# Antibody recognition of an archaeal ATPase

The target was an ATPase from the TACK group of archaea, and the sequence used may represent a single domain.

Target sequence: MVVKVVKRNGSVEEFAREKLVTSILKTGSDLCTARELAEEVERHFAGRDEVKSEEIRSKVLELLKEKDVRLYENWIVYDRAVKKRL

The binder was an antibody Fv with a heavy chain (HC) and a light chain (LC). Numbering is sequential along each chain, and residues without a chain label belong to the target.

Starting design: VH: QVQLKESGPGLVQPSQTLSLTCTVSGFSSTVYIDNWVRQATGRGLEWMGGVARSGETFYNSALKSRLTITRDTSKSQVFLKMHSLQSEDTATYYCARDTLLDSSYNLIMVAWGQGTTVTVSS VL: DIQMTQSPASLSASLGETVTIECRASEDIDDYLAWYQQKPGKSPQLLIYNADNLFTGVPSRFSGSGSGTQYSLKINSLQSEDVASYFCQHNYSVPETFGGGTKLELK

Predicted starting complex, target first:
């Protein structure tokens, strides 16, 4: 089942794992880590019809902080550059 | 909590290079960006650029060709160098820290220095 | 770049009045908007962040509202210490940009 992402402006798009992988890579992670985290985010929201983009962002940051606090800090610093991806 | 103070020359000549220092003291979150913002008489506030704790820099594209922002972590200092000064670069220059305020994970420009006035005079 | 258009450029009001300052973004900024107060000779001070969150220590007579491209700062029951210039700012994307300011004066 394809999860729909609801943006703050009300627009809706399909969840794209590879967009999330790309966003995580920009924090400086290796590809394996980026794919593992993106997959875990997808599993976390499995069974949901719609998820707000804020929920995805919060879950990603939670997982990044647990995995590597450097990646978490990098995401927050670069958020302005990655905003239109999720 | 965190305090910022700008220092540098008050008067410079056209075509010269401006060098400013922002000295940061006190505690803030471990995630932050230190920014330079200027304010000319008759113009509003202009974000010039910033530098993260990691050293990564961000620039206003209008200024990028002549602007360099760096930091020295051991001295808690942030630097601005801007080449090819002209009279329209006359302004008050502020440093300001973007930091986290709450669980929104949005950096907000909370702490501002007092500013330093730079006059570019022929 | 996202342009921030602020209106009015200047405003005169009496003590106790309610005033509203408008800020329009050229693109949707998703509530990534801050308001600053700048008193004469002083640096800007944060009032409102994320469009409607009151910063700690700011009087409750200040409030923010809006979404998308249109935002407002409201000052209820104007006090003499509210004489200042007010600026909106987006922090949605690089470059962060400021509105042109609103100078508030007492009648």
């Amino acid at each position: 089942m394809v999860v729909k992402v609801v943006k703050r402006n009300g627009s809706v798009e399909e969840f794209a794992r590879e967009k999330l992988v790309t966003s995580i890579l920009k924090t400086g992670s290796d590809l394996c880590t980026a794919r593992e985290l993106a997959e875990e985010v997808e599993r976390h929201f499995a069974g949901r019809d719609e998820v707000k983009s804020e929920e995805i962002r919060s879950k990603v940051l939670e997982l990044l902080k647990e995995k590597d606090v450097r990646l978490y800090e990098n995401w927050i610093v670069y958020d302005r550059a990655v905003k239109k991806r999720l | 909590q965190v305090q910022l103070k700008e220092s540098g020359p008050g008067l410079v000549q056209p075509s010269q290079t401006l060098s400013l220092t922002c000295t940061v003291s006190g505690f803030s979150s471990t995630v932050y960006i230190d920014n330079w913002v200027r304010q000319a008489t008759g113009r509003g506030l202009e974000w010039m650029g910033g530098v993260a704790r990691s050293g990564e820099t961000f620039y206003n594209s209008a200024l990028k060709s002549r602007l360099t922002i760096t930091r020295d972590t051991s001295k808690s200092q942030v630097f601005l160098k801007m080449h090819s000064l002209q009279s329209e670069d006359t302004a008050t220059y502020y440093c300001a820290r973007d930091t986290l305020l709450d669980s929104s994970y949005n950096l907000i420009m909370v702490a501002w220095g007092q500013g330093t006035t730079v006059t570019v005079s022929s | 770049d996202i342009q921030m258009t602020q209106s009015p450029a200047s405003l005169s009001a009496s003590l106790g009045e309610t005033v509203t300052i408008e800020c329009r973004a050229s693109e949707d900024i998703d509530d990534y908007l801050a308001w600053y107060q700048q008193k004469p000779g002083k640096s800007p001070q944060l009032l409102i962040y994320n469009a409607d969150n009151l910063f700690t220590g700011v009087p409750s007579r200040f409030s923010g509202s809006g979404s998308g491209t249109q935002y407002s700062l409201k000052i209820n029951s104007l006090q003499s210490e509210d004489v200042a210039s007010y600026f909106c700012q987006h922090n949605y994307s690089v470059p962060e940009t400021f509105g042109g300011g609103t100078k508030l004066e007492l009648k």

The site was mostly helical, running from R57 to V82, with loop residues R8 and K84 alongside. Every structure and binding outcome described here was computed, not measured.

## 1. LC S93E

LC S93E left predicted affinity essentially unchanged and was not kept. In CDR-L3, glutamate merely grazed R80, as serine had, so the added charge found no salt bridge. Elsewhere, the LC E27 salt bridge to K84 and the LC D28 hydrogen bond to N9 disappeared.

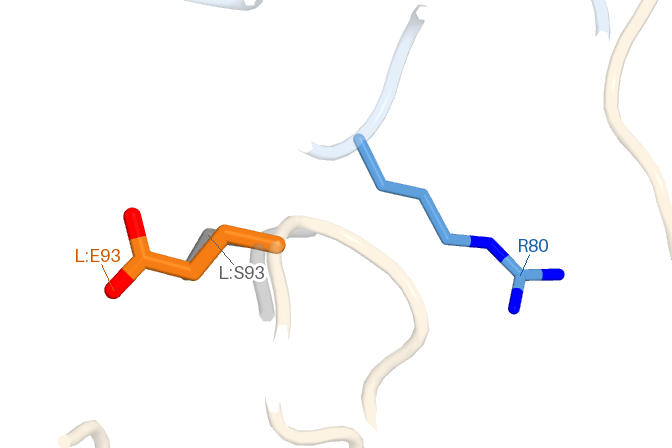
LC S93E near R80, with the old side chain in gray, the new one in orange and target residues in blue. Here and below, any dashes link polar atoms that lie close in one sampled model; a bond that most other predictions lack is treated as absent in the text.

## 2. HC V31F/I33E

HC V31F/I33E was computed to be strongly unfavorable. In the parent sequence, these CDR-H1 residues lay against the helix, HC V31 on E73 and I76, and HC I33 on V77. The candidate could not be placed reliably on the target. Either the bulky ring or a charge beside nonpolar V77 might have been responsible.

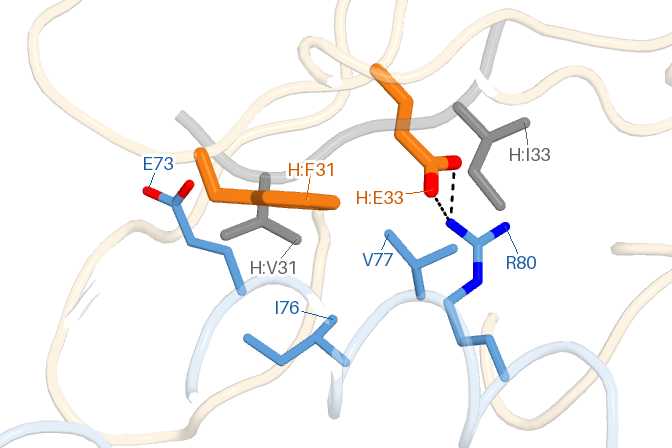
HC V31F/I33E with E73, I76, V77 and R80.

## 3. LC E96Y

With LC E96Y, predicted affinity fell sharply. The CDR-L3 glutamate had rested against R80 and formed a salt bridge with it, whereas the tyrosine candidate gave no dependable model of the complex. Replacing the arginine's charged partner with a large neutral ring was the likely cause.

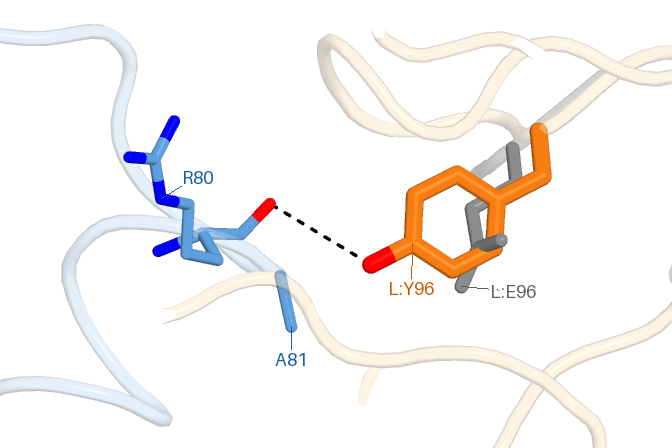
LC E96Y with R80 and A81.

## 4. HC T30Y/D98L

HC T30Y/D98L was expected to reduce affinity. HC T30 in CDR-H1 had only brushed E73, but HC D98 in CDR-H3 had supplied another salt bridge to R80. No trustworthy binding geometry emerged. Leucine cannot pair with a charge, which offered a plausible explanation, although the tyrosine's effect was not separated.

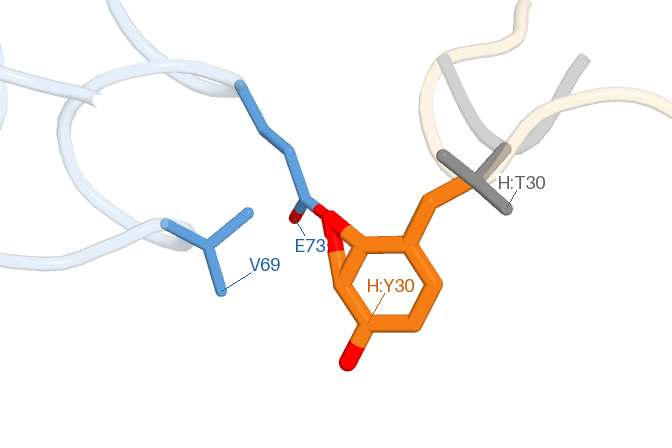
HC T30Y with V69 and E73.

## 5. HC S54N

HC S54N was expected to enhance affinity and became the parent sequence. The CDR-H2 serine had made no consistent contact. Asparagine packed against E73, made a backbone hydrogen bond with it and also hydrogen-bonded to N74, suggesting that the longer amide could reach this polar patch. Elsewhere, HC V31 gained contact with Y72 and LC Y32 with R8, while HC I33 left V77 and LC D28 lost its bond to N9.

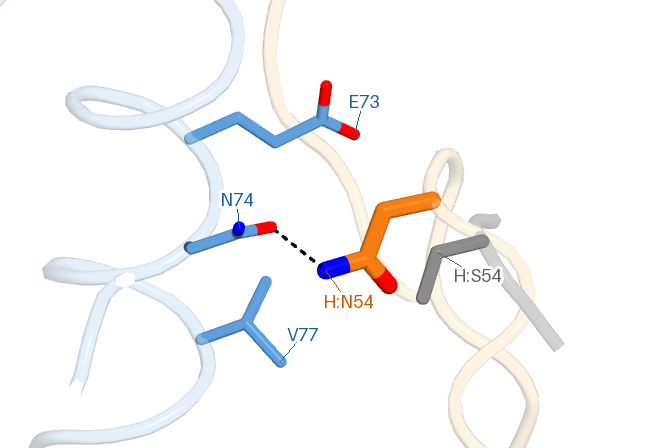
HC S54N with E73, N74 and V77.

## 6. HC T30N/R53Y

HC T30N/R53Y was inferior to the new parent sequence by the score. Position 30 remained at the fringe of the interface. In CDR-H2, tyrosine gave up the arginine's salt bridge to E73, kept the packing there, and added contact with V77 and hydrogen bonds to N74. The backbone hydrogen bond between HC S104 and R57 was also lost.

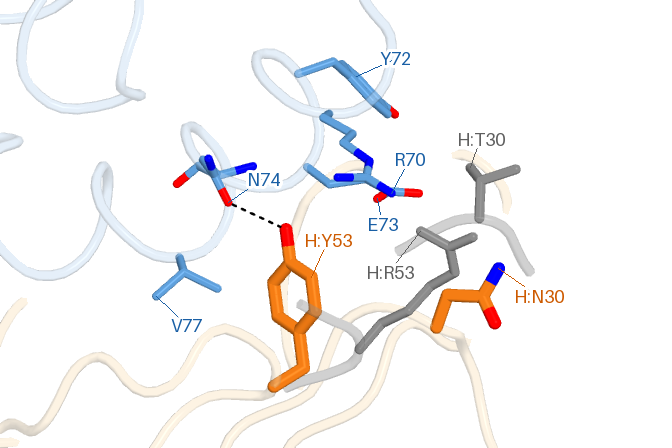
HC T30N/R53Y with R70, Y72, E73, N74 and V77.

## 7. HC R53Y

HC R53Y alone was expected to be a weaker binder than the parent sequence. Tyrosine again replaced the E73 salt bridge with hydrogen bonds and packing along the helix, while HC S104 lost R57, HC Y105 lost S58 and HC V31 lost Y72. This mutation was thus sufficient for a predicted loss, perhaps because accommodating the ring disturbed the other HC loops.

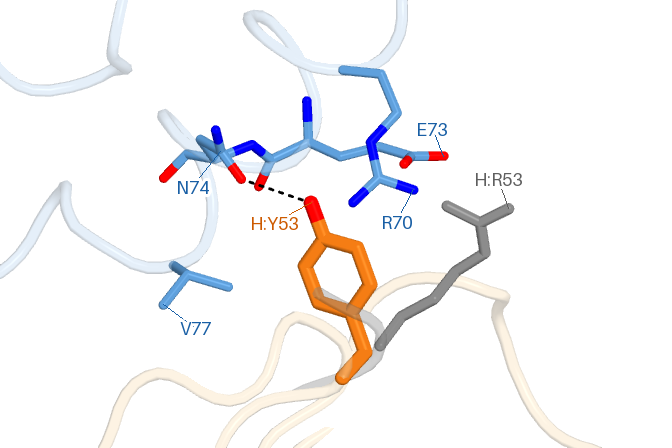
HC R53Y with R70, E73, N74 and V77.

## 8. HC L107W

HC L107W was computed to be highly unfavorable. The CDR-H3 leucine had packed on I76 and made a backbone hydrogen bond with R80. With tryptophan, the binder's position became uncertain, probably because the indole was too large for this central location.

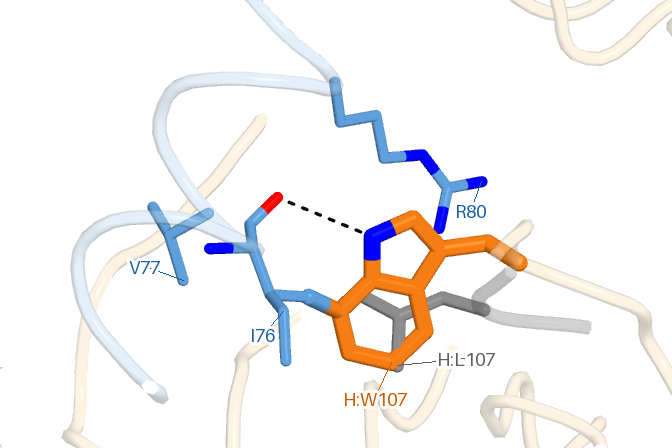
HC L107W with I76, V77 and R80.

## 9. HC Y105E and LC N91D

HC Y105E with LC N91D was computed to be roughly neutral, and the parent sequence stayed. In CDR-H3, glutamate kept the tyrosine's contacts with R57, L61 and Y72, lost S58 and added a hydrogen bond to Y72. In CDR-L3, aspartate turned a glancing contact with R80 into packing, a backbone hydrogen bond and a salt bridge. HC R53 meanwhile lost its salt bridge to E73, so gains and losses may have canceled.

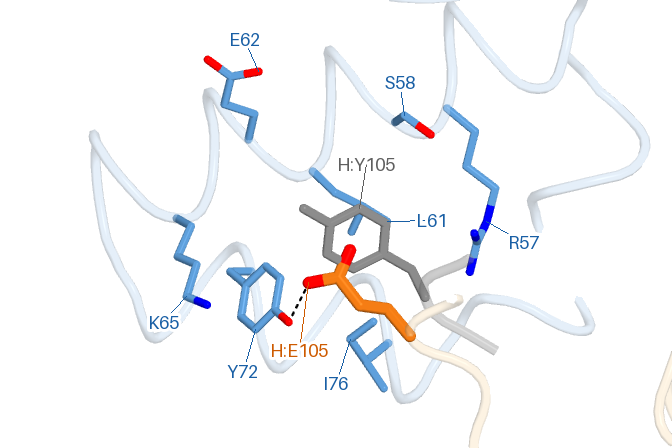
HC Y105E with R57, S58, L61, E62, K65, Y72 and I76.

## 10. HC V31L

Predicted affinity fell with HC V31L. Valine had fitted against Y72, E73 and I76, while leucine retained only E73 and I76. LC Y32 also moved off R8. Together with the earlier phenylalanine candidate, this suggested that the helix surface suited a compact side chain here.

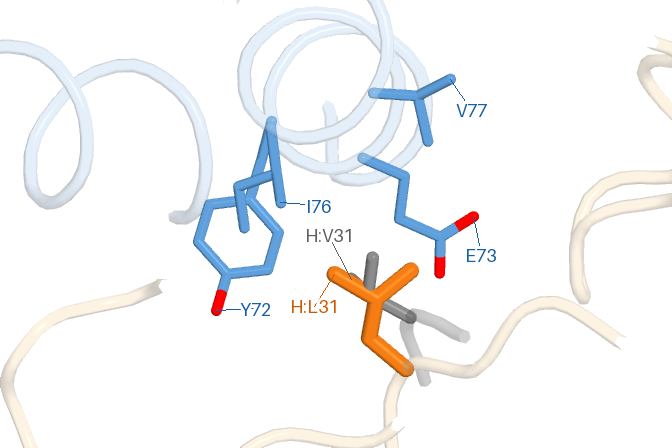
HC V31L with Y72, E73, I76 and V77.

## 11. LC E96D

LC E96D was computed to be favorable and was carried forward. Aspartate kept the R80 salt bridge but shed the glutamate's packing against it. HC I33 and HC L107 now packed on R80, the latter giving up its backbone hydrogen bond. LC V94 exchanged its R80 contact for a hydrogen bond between its own backbone and that of A81. The shorter acid may have let the neighboring loops settle closer while preserving the charge pair.

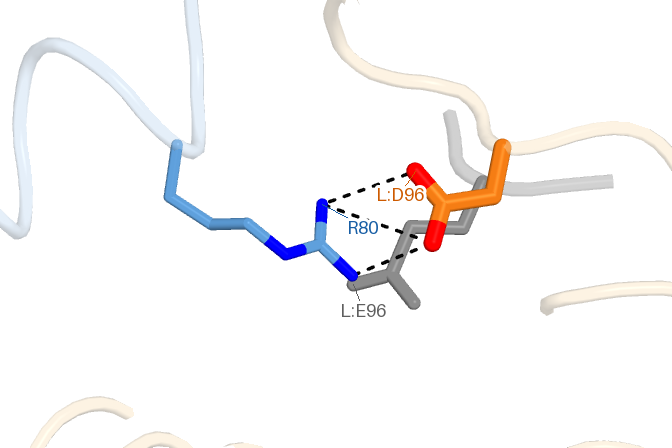
LC E96D with R80.

## 12. LC S93K/V94L

Predicted affinity rose with LC S93K/V94L, which became the parent sequence. In CDR-L3, serine had packed on V82, whereas lysine only skimmed R80, A81 and V82. Leucine preserved the valine's packing and backbone hydrogen bond with A81. A new backbone hydrogen bond from LC Y92 to K84 may have helped, but the contacts at the mutated positions did not explain the gain, and neither mutation was tested alone.

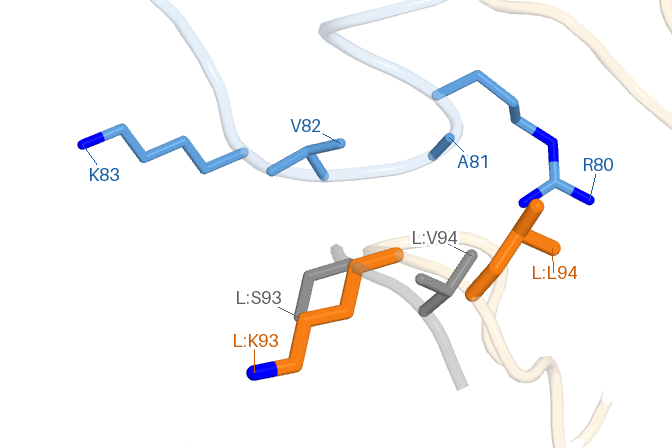
LC S93K/V94L with R80, A81, V82 and K83.

## 13. HC R53I and LC Y92M

HC R53I with LC Y92M was about level with the parent sequence by the score and was not adopted. Isoleucine packed on E73 without the salt bridge, and neighboring HC N54 shifted from E73 toward V77. In CDR-L3, methionine kept the backbone hydrogen bond to K84 but lost the tyrosine's packing. The E73 salt bridge therefore appeared dispensable, at least in this combination.

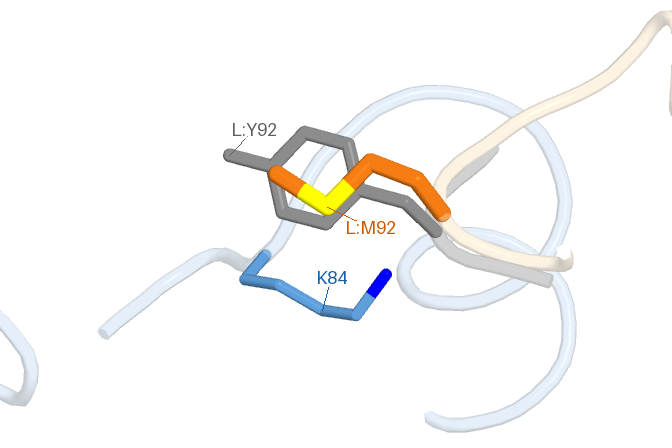
LC Y92M with K84.

## 14. HC R53K/F58W

HC R53K/F58W was expected to be a weaker binder. Within CDR-H2, lysine retained the E73 salt bridge without the arginine's packing, and tryptophan covered V77 and A81 as phenylalanine had. HC N54, however, lost its contacts with E73 and N74. That loss probably outweighed new contacts elsewhere, including an HC T30 hydrogen bond to E73, though either mutation could have caused it.

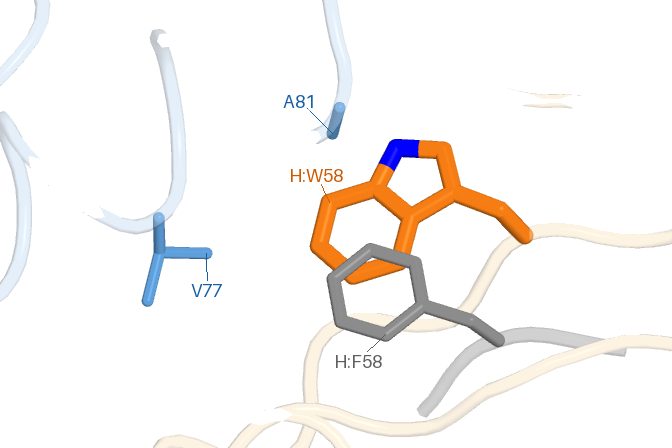
HC F58W with V77 and A81.

## 15. LC D96T

LC D96T was expected to reduce affinity. Threonine made no lasting target contact, and the R80 salt bridge vanished. So did HC I33 packing on R80 and the backbone hydrogen bonds of LC Y92 to K84 and LC L94 to A81. New CDR-H2 contacts with Y78 apparently did not compensate. Small size without negative charge seemed insufficient here.

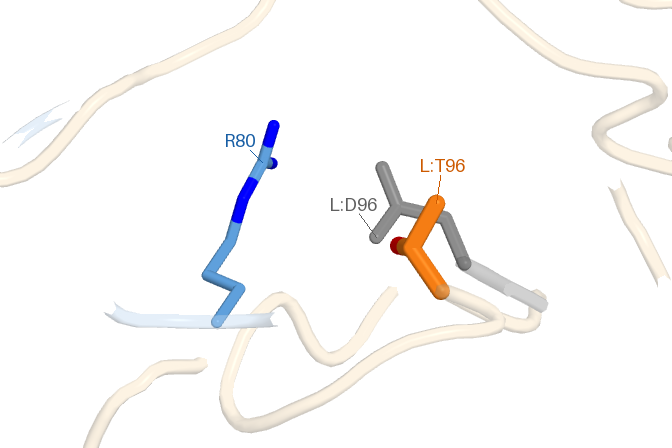
LC D96T with R80.

## The resulting design

The best design was candidate 12, carrying HC S54N and LC S93K/V94L/E96D. It was far superior to the starting design by the score, and its interface was predicted with confidence.

Final design: VH: QVQLKESGPGLVQPSQTLSLTCTVSGFSSTVYIDNWVRQATGRGLEWMGGVARNGETFYNSALKSRLTITRDTSKSQVFLKMHSLQSEDTATYYCARDTLLDSSYNLIMVAWGQGTTVTVSS VL: DIQMTQSPASLSASLGETVTIECRASEDIDDYLAWYQQKPGKSPQLLIYNADNLFTGVPSRFSGSGSGTQYSLKINSLQSEDVASYFCQHNYKLPDTFGGGTKLELK

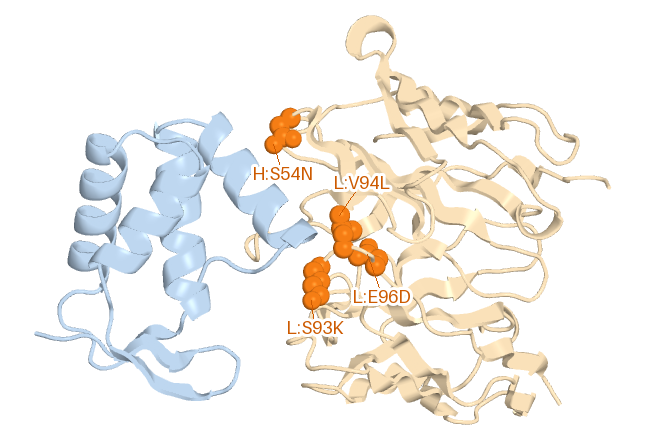
The final complex, with the target in pale blue, the binder in pale orange and side chains that differ from the start as orange spheres.

## What the predictions favored

The predictions favored acidic partners for R80 at HC 98 and LC 96. The evidence was clearest at LC 96, where aspartate outperformed glutamate and both neutral replacements were unfavorable. A further acid at LC 91, tested with another mutation, brought no net gain.

Along I76, V77 and A81, the models favored nonpolar residues of restrained size, notably HC V31 and HC L107, with HC F58 retained. The polar E73/N74 patch suited asparagine at HC 54, beside HC R53, whose charge did not appear essential. At the margins, HC S104 and HC Y105 held R57, while CDR-L3, carrying LC K93 and LC L94 as a pair, made backbone hydrogen bonds to A81 and K84.

The changes to avoid, by these predictions, were removing an acid from R80, enlarging HC 31 or HC 107, placing tyrosine at HC 53, and pulling HC N54 away from both of its polar partners.